# Designing a helical minibinder against a bacterial thioredoxin-like domain

The target is a thioredoxin-like fold domain-containing protein from a bacterium, and the sequence shown may be one domain of it. Proteins with this fold often take part in thiol redox chemistry.

Target sequence: MSSNNKSLDDYEVTMLVLDGCGHCADAKEKLKDRIASGKIKIGNLSNDESARKLAALHNVKGAPTLILKDKTTNFTEACNISPDGKRAVCKHNKVDL

The site is a strand and its neighboring loops. Lys71, Thr72 and Thr73 lead into the strand residues Asn74, Phe75 and Thr76. Leu57 lies close by on a helix, and Lys91 and His92 sit on another loop. The surface therefore offers one prominent aromatic ring, several small polar side chains, exposed backbone and positive charge.

The binder is an 81-residue minibinder that meets this site with its first two helices.

Starting binder sequence: NLNLSFKELLKLMQFAGSLFQNVESKLTSEKLAEEAFEEFQKLQNAFKEVEKTGGSPKSKRRFLKQFKIFIKKMKKLLKAQ

Predicted complex (target, then binder):
Amino acid sequence: MSSNNKSLDDYEVTMLVLDGCGHCADAKEKLKDRIASGKIKIGNLSNDESARKLAALHNVKGAPTLILKDKTTNFTEACNISPDGKRAVCKHNKVDL
Amino acid sequence: NLNLSFKELLKLMQFAGSLFQNVESKLTSEKLAEEAFEEFQKLQNAFKEVEKTGGSPKSKRRFLKQFKIFIKKMKKLLKAQ
């Protein structure tokens, strides 16, 4: 049985972004409270080598992309933000934002 | 082993997460990757029950059983690949 979506608090979350990216600006606005609280951290692909390494490790093709690392298992995957900004949609998991 | 502490069970769960990540990256079939994830999710759920019960003997027993099933399934999926 599919349970409800998993909780954001179960994850360490990084939003990978690029300078000059309109979709990234939209995502930052939709998720501004999560960013302000530190629940979502920003990794800037334009100027941050650690963000670029994270993107390469997970074969990230575009921005914005959320990287979700499960705090218990360390399983990590790259995810898209749903159009309404309310979910991270990953290959295996869906996580409420 | 029901004598395992929560810390030791957490290490098993973290090992399972690493194993799942490795196996999933090697599977080229979407169907096999979904089967691997379904088994991983059963294990995660069993671990959540250990957390919820404070490590009751029943929840530990079910987690350890599911852990063995999970390991066997990962090996089977890699061989089917």

In the starting model, helix 1 of the binder placed Met13 against target Thr73, and Phe20 against Phe75 and His92. Binder Gln21 lay on Phe75 and hydrogen-bonded to the backbone of Thr76, while Glu24 formed a salt bridge with Lys91 and a hydrogen bond to His92. From helix 2, Phe37 touched His92 and Asn93, Phe40 covered Thr73 and Phe75, Gln44 reached Asp70 and Thr73, and Phe47 rested on Thr72.

Everything below, structures and verdicts alike, comes from computed interface predictions; nothing was measured at the bench. Each variant was compared with the running best, which changed only when a variant outscored it.

## Glutamate 24 to arginine

Swapping binder glutamate 24 to arginine was predicted to be very harmful, and the starting design remained the running best. Glu24, on helix 1, had paired its negative charge with target Lys91 and hydrogen-bonded to His92. Arg24 kept a hydrogen bond to His92 but put a second positive charge near Lys91, and repulsion there probably hurt. Binder Glu30 picked up a salt bridge with Lys91, which evidently didn't make up for the change. Phe20 also lost its contact with His92.

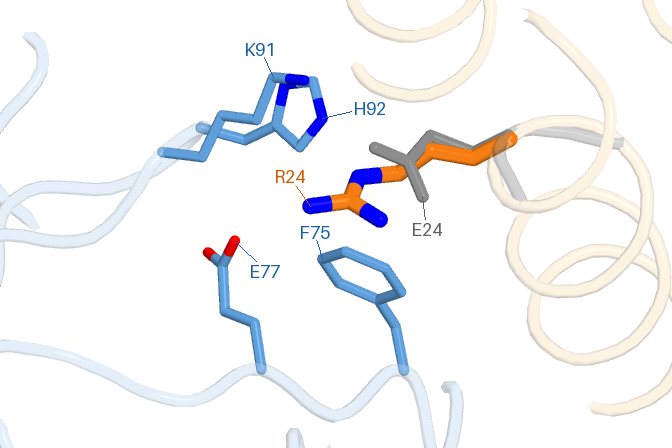
Close-up of glutamate 24 to arginine, with the old side chain in gray, the new one in orange, and target residues Phe75, Glu77, Lys91 and His92 in blue. The close-ups each come from a single predicted structure, whose polar contacts are dashed; the text follows the consensus of the predictions, so the two can differ.

## Leucine 10 to lysine

Swapping binder leucine 10 to lysine scored far below the running best, so leucine stayed. This helix 1 position sat at the margin of the interface, where Leu10 only grazed target Thr72. Lys10 made no steady contact at all, and Phe37 on helix 2 lost its touch on Asn93. Those changes are small beside so large a predicted drop, and the contacts don't really explain it.

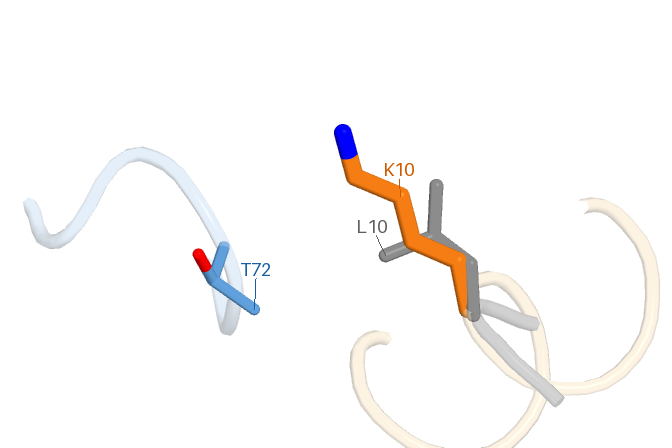
Close-up of leucine 10 to lysine, with target residue Thr72 drawn.

## Phenylalanine 20 to tyrosine, with alanine 33 to asparagine

This variant combined phenylalanine 20 to tyrosine with alanine 33 to asparagine, and it was predicted to bind far worse. Neither swap was kept. Phe20, on helix 1, had touched both Phe75 and His92 of the target; Tyr20 held on to Phe75 only. Position 33, on helix 2, made the same marginal contacts with Lys91 and His92 either way. The added hydroxyl may have suited a greasy contact poorly, but the two swaps were never separated, so Asn33 can't be cleared.

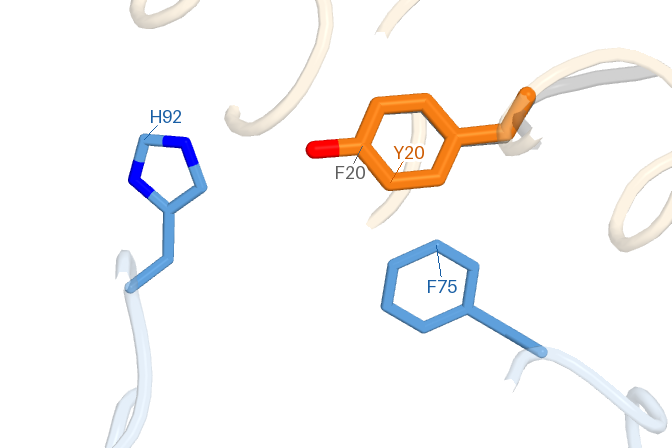
Close-up of phenylalanine 20 to tyrosine, with target residues Phe75 and His92 drawn.

## Glutamine 21 to histidine

Swapping binder glutamine 21 to histidine was predicted to be very harmful, and glutamine stayed. Gln21 sat mid-interface on helix 1, lying on target Phe75 while its side chain hydrogen-bonded to the backbone of Thr76. With His21, the prediction no longer settled on a reliable arrangement of the two proteins, so there are no new contacts to read. One plausible reason is that the ring couldn't stand in for the flexible amide against the strand.

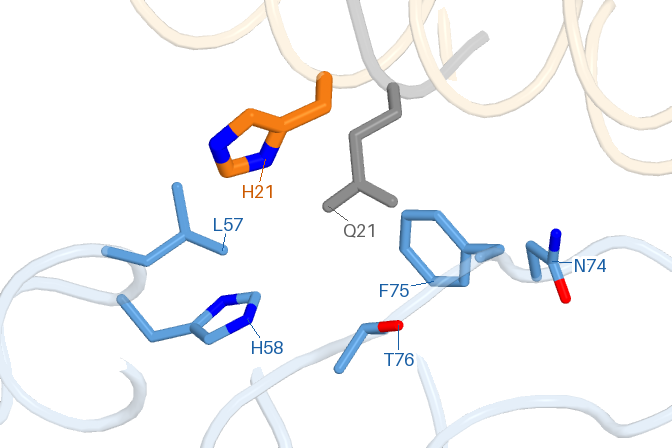
Close-up of glutamine 21 to histidine, with target residues Leu57, His58, Asn74, Phe75 and Thr76 drawn.

## Leucine 10 to lysine, with glutamine 21 to asparagine

This variant paired leucine 10 to lysine with glutamine 21 to asparagine. It was predicted to bind better, and with both swaps it became the running best. Asn21 hydrogen-bonded through its side chain to the backbone of target Asn74 and Thr76, and to the Thr76 side chain, while still lying on Phe75. Its shorter amide probably fit the strand edge more closely. Nearby, binder Gln14 gained a side-chain hydrogen bond to the backbone of Lys71, a backbone hydrogen bond to Asn74 and contact with Thr73.

Lys10 only skimmed Lys71 and Thr72. Since that swap had done badly alone, the gain depended on Asn21 being present, though asparagine 21 was never tried without Lys10. The improvement also came despite lost contacts to His92 from Phe20 and Glu24.

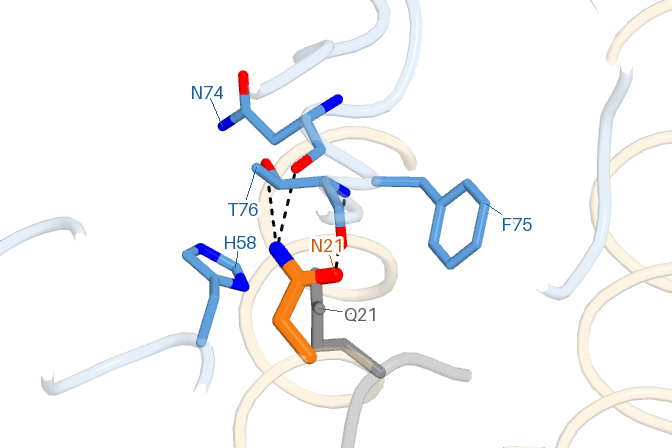
Close-up of glutamine 21 to asparagine, with target residues His58, Asn74, Phe75 and Thr76 drawn.

## Phenylalanine 40 to histidine

Swapping binder phenylalanine 40 to histidine scored far below the running best and was dropped. Phe40 sat on helix 2, with its ring against target Phe75. His40 still touched Phe75, and binder Gln44 even gained contact with Thr73, so a contact list alone wouldn't have predicted the fall. A likely reason is that histidine, although aromatic, is more polar and makes a weaker greasy partner for Phe75.

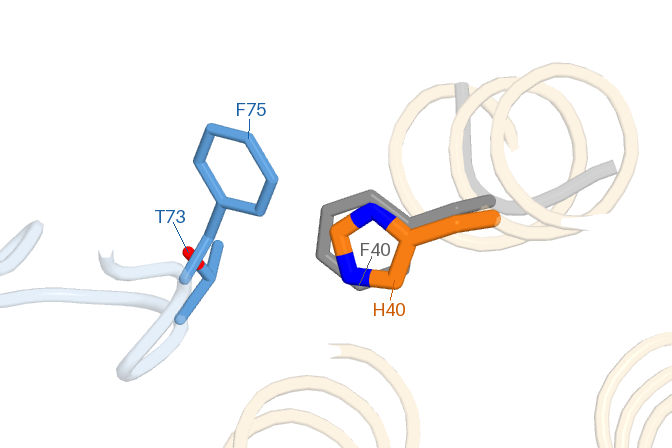
Close-up of phenylalanine 40 to histidine, with target residues Thr73 and Phe75 drawn.

## Asparagine 21 to lysine, with phenylalanine 37 to leucine

This variant joined asparagine 21 to lysine with phenylalanine 37 to leucine, and it was predicted to bind far worse. Both original residues stayed. Asn21 had been hydrogen-bonding along the strand at Asn74 and Thr76, while Phe37, on helix 2, touched target Phe75 and His92. The model of the variant gave no dependable placement, so its contacts can't be compared. Lysine lacks the amide and leucine lacks the aromatic ring; either loss could have mattered, and the pair doesn't show which did.

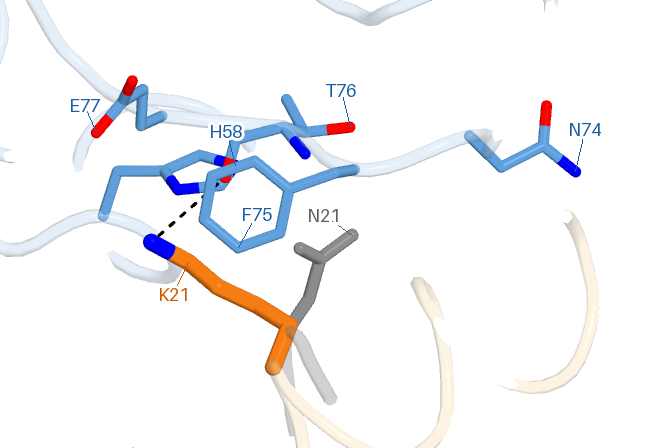
Close-up of asparagine 21 to lysine, with target residues His58, Asn74, Phe75, Thr76 and Glu77 drawn.

## Glutamine 44 to arginine, with phenylalanine 47 to aspartate

This variant combined glutamine 44 to arginine with phenylalanine 47 to aspartate, both on helix 2. It was predicted to bind worse, by a plain margin, and the running best didn't change. Arg44 rested on target Thr73 but brought its positive charge near Lys6. Asp47 merely skimmed Thr72, where Phe47 had made solid contact. Like charge at one position and lost hydrophobic surface at the other are both reasonable suspects, and the blame can't be divided.

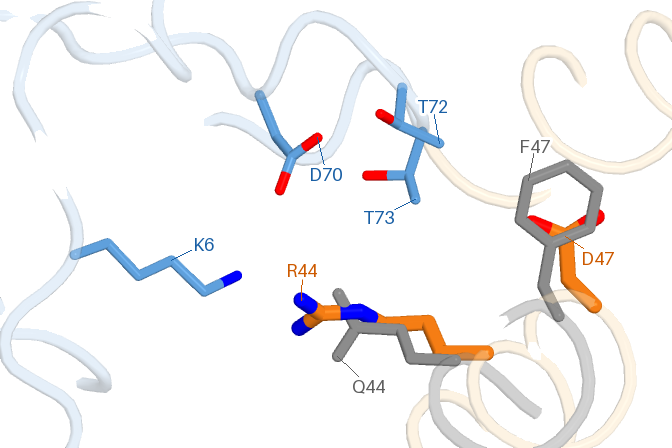
Close-up of glutamine 44 to arginine and phenylalanine 47 to aspartate, with target residues Lys6, Asp70, Thr72 and Thr73 drawn.

## Serine 18 to aspartate

Swapping binder serine 18 to aspartate was predicted to be helpful, and the variant became the running best. Ser18, on helix 1, already hydrogen-bonded to target Asn74. Asp18 kept that bond and also lay against the Asn74 side chain. Its slightly larger polar group probably covered Asn74 better. The backbone hydrogen bond from Gln14 to Asn74 disappeared, apparently at no net cost.

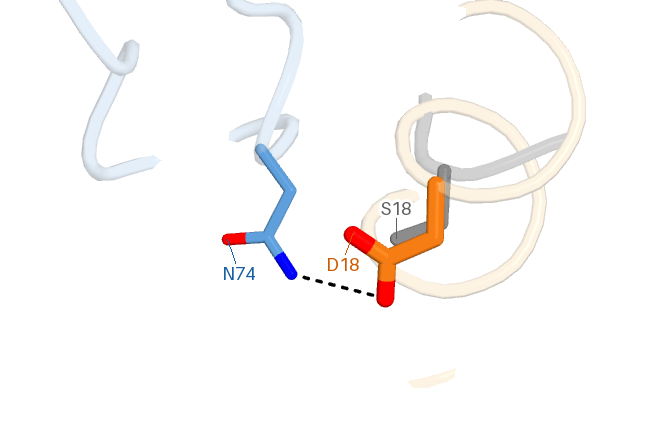
Close-up of serine 18 to aspartate, with target residue Asn74 drawn.

## Glutamine 14 to methionine, with aspartate 18 to glutamate

This variant paired glutamine 14 to methionine with aspartate 18 to glutamate, and it scored plainly below the running best. Gln14 and Asp18 stayed. Met14 still covered target Thr73 and Asn74 but lost the side-chain hydrogen bond to the Lys71 backbone. Glu18 had the same charge as Asp18 on a longer arm, yet it lost the hydrogen bond to Asn74 and made only fleeting contact. Lost polar contacts probably explain the drop, in unknown shares.

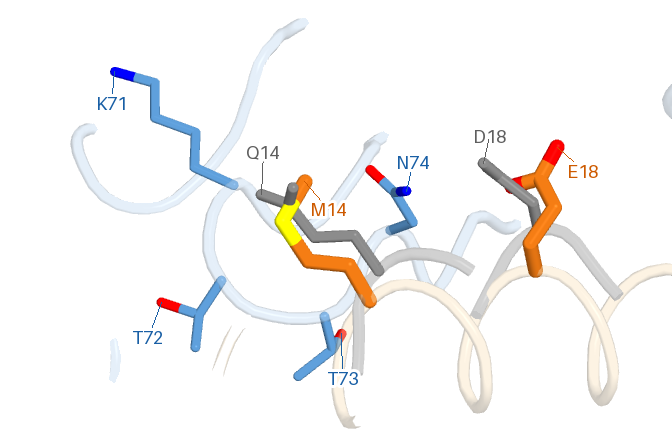
Close-up of glutamine 14 to methionine and aspartate 18 to glutamate, with target residues Lys71, Thr72, Thr73 and Asn74 drawn.

## Glycine 17 to valine, with glutamate 24 to lysine

This variant combined glycine 17 to valine with glutamate 24 to lysine, both on helix 1. It was predicted to be very harmful, and neither was kept. Gly17 had sat close to target Thr73, Asn74 and Phe75 without filling space. Val17 pressed on Phe75, the binder shifted on the target, and Gln14 lost its contacts with Lys71, Thr73 and Asn74. Added bulk at a tight spot may have forced that shift. Lys24 also gave up the contacts to Lys91 and His92, so the damage can't be pinned on valine alone.

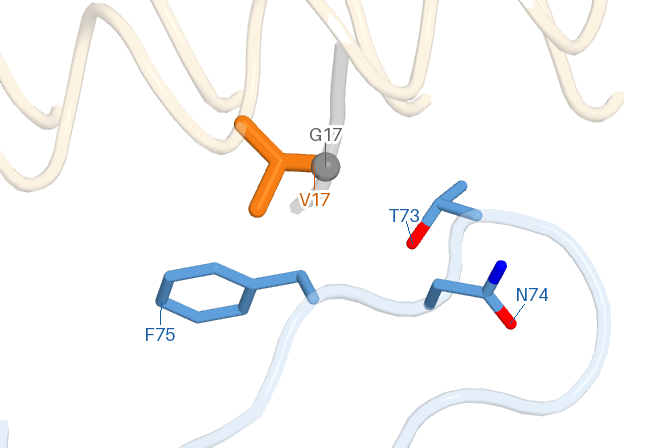
Close-up of glycine 17 to valine, with target residues Thr73, Asn74 and Phe75 drawn.

## Glutamate 24 to leucine, with phenylalanine 40 to leucine

This variant put leucine at two places, replacing glutamate 24 and phenylalanine 40. It was predicted to bind far worse, and the running best stood. Before the swaps, Glu24 had bridged to target Lys91 and bonded to His92, while Phe40 covered Phe75. No trustworthy arrangement emerged for the variant, so the new contacts are unknown. Leucine 40 is greasy but has no aromatic ring to set against Phe75, which may have contributed; the share owed to Leu24 is unresolved.

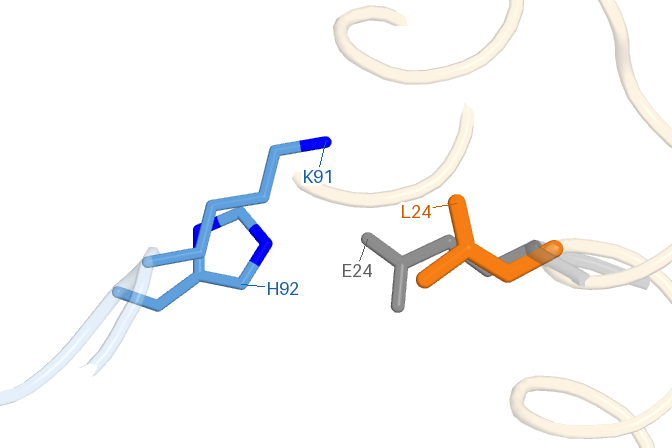
Close-up of glutamate 24 to leucine, with the variant laid onto the earlier design's pose and target residues Lys91 and His92 drawn.

## Asparagine 22 to lysine

Swapping binder asparagine 22 to lysine was predicted to be harmless: the score was about level, and asparagine stayed in the running best. Position 22 is on helix 1, but neither side chain held a steady contact with the target. That probably explains why even a new positive charge made so little difference.

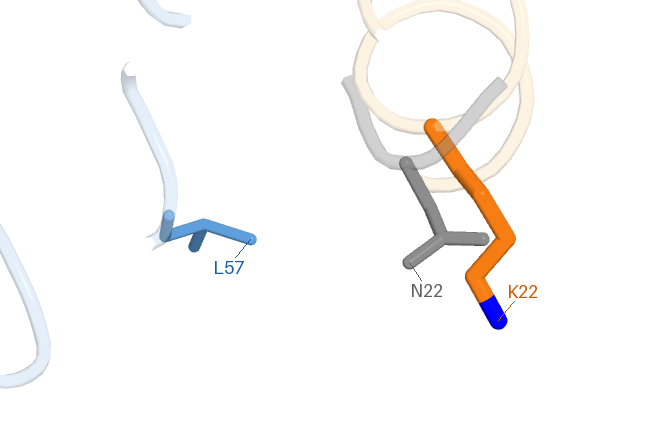
Close-up of asparagine 22 to lysine, with target residue Leu57 drawn.

## Glutamate 51 to histidine

Swapping binder glutamate 51 to histidine made no real difference to the predicted score, and glutamate was retained. Glu51, on helix 2, had only brushed target Thr72, and His51 made no steady contact. With so little interaction to lose, a neutral result is unsurprising.

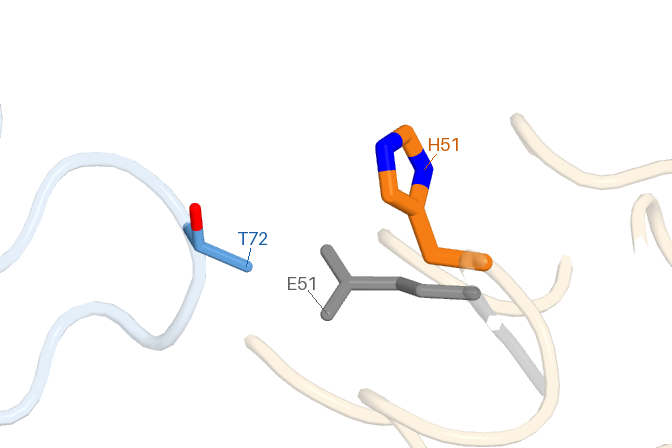
Close-up of glutamate 51 to histidine, with target residue Thr72 drawn.

## Glutamate 24 to arginine, on the newer background

Here the swap of glutamate 24 to arginine was made again, now alongside Lys10, Asp18 and Asn21. It was predicted to bind better, and this variant became the running best. Glu24 gave up its salt bridge with target Lys91 and its hydrogen bond to His92, and Arg24 made no steady contact of its own. Binder Glu30 took over the salt bridge with Lys91.

That handover had also happened in the first attempt, so it can't by itself explain the reversal. One difference is that Arg24 no longer sat close to Lys91, which may have eased the repulsion. Which of the earlier swaps made this possible is unknown.

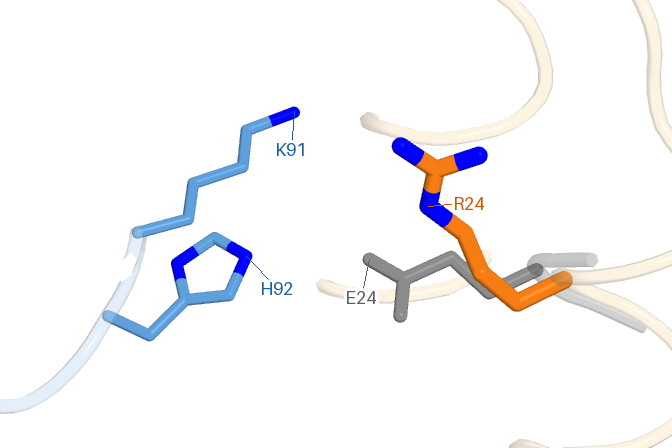
Close-up of glutamate 24 to arginine on the newer background, with target residues Lys91 and His92 drawn.

## Lysine 10 to asparagine, with glutamine 14 to leucine

This variant combined lysine 10 to asparagine with glutamine 14 to leucine, and it scored far below the running best. Both swaps were dropped. Leu14 still covered target Thr73 and Asn74, and its backbone hydrogen-bonded to Asn74, but its side chain could no longer hydrogen-bond to the Lys71 backbone. That loss is a likely contributor. Asn10 kept only a faint touch on Thr72, and its share of the harm is unknown.

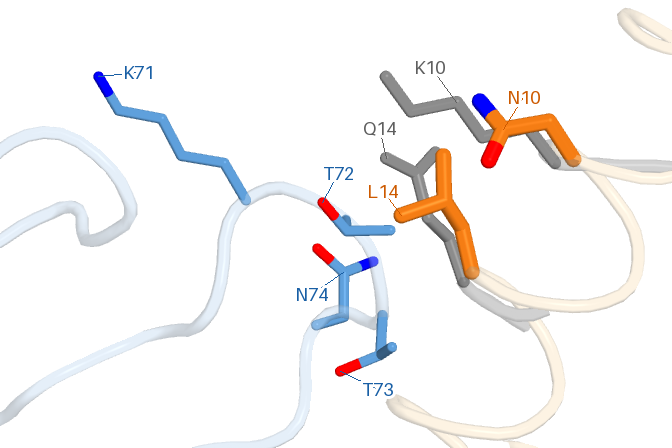
Close-up of glutamine 14 to leucine and lysine 10 to asparagine, with target residues Lys71, Thr72, Thr73 and Asn74 drawn.

## The overall best

The best design carried lysine 10, aspartate 18, asparagine 21 and arginine 24, and was predicted to bind far better than the starting design.

Final binder sequence: NLNLSFKELKKLMQFAGDLFNNVRSKLTSEKLAEEAFEEFQKLQNAFKEVEKTGGSPKSKRRFLKQFKIFIKKMKKLLKAQ

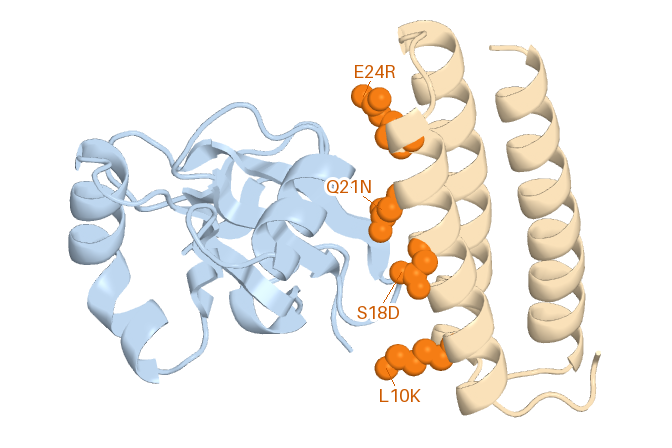
The whole final complex, with the target in pale blue, the binder in pale orange, and the side chains that differ from the start shown as orange spheres.

## What this target wants from a binder

The predictions favor an aromatic cluster over target Phe75, built from binder Phe20, Phe37 and Phe40. Position 40 gives the clearest evidence, since histidine alone did badly there; the cases against tyrosine 20, leucine 37 and leucine 40 each came with a second swap. Phe47 on Thr72 also seems worth keeping, with the same reservation.

Along Asn74 to Thr76, the predictions favor short, polar side chains that can hydrogen-bond. Asparagine suited position 21, while histidine failed there. Aspartate suited position 18, and the longer glutamate looked poorer, though only in a paired variant. Glutamine 14 is best left able to reach the Lys71 backbone: methionine and leucine both accompanied losses, again in pairs. Glycine 17 probably needs to stay small.

Around Lys91, a negative charge is favored, and Glu30 supplied it in the final model. Position 24 depended on context: arginine hurt the starting design and helped the later one, so a verdict there shouldn't be carried between backgrounds. Lysine 10 likewise failed alone but was part of an improvement beside Asn21. Extra positive charge near Lys6 or Lys91 is a risk to check.

Positions 22 and 51 tolerated change and may be useful for adjusting other properties. Finally, contact lists have limits: His40 kept its contact with Phe75 and still scored far lower, while Arg24 lost its contacts and scored higher.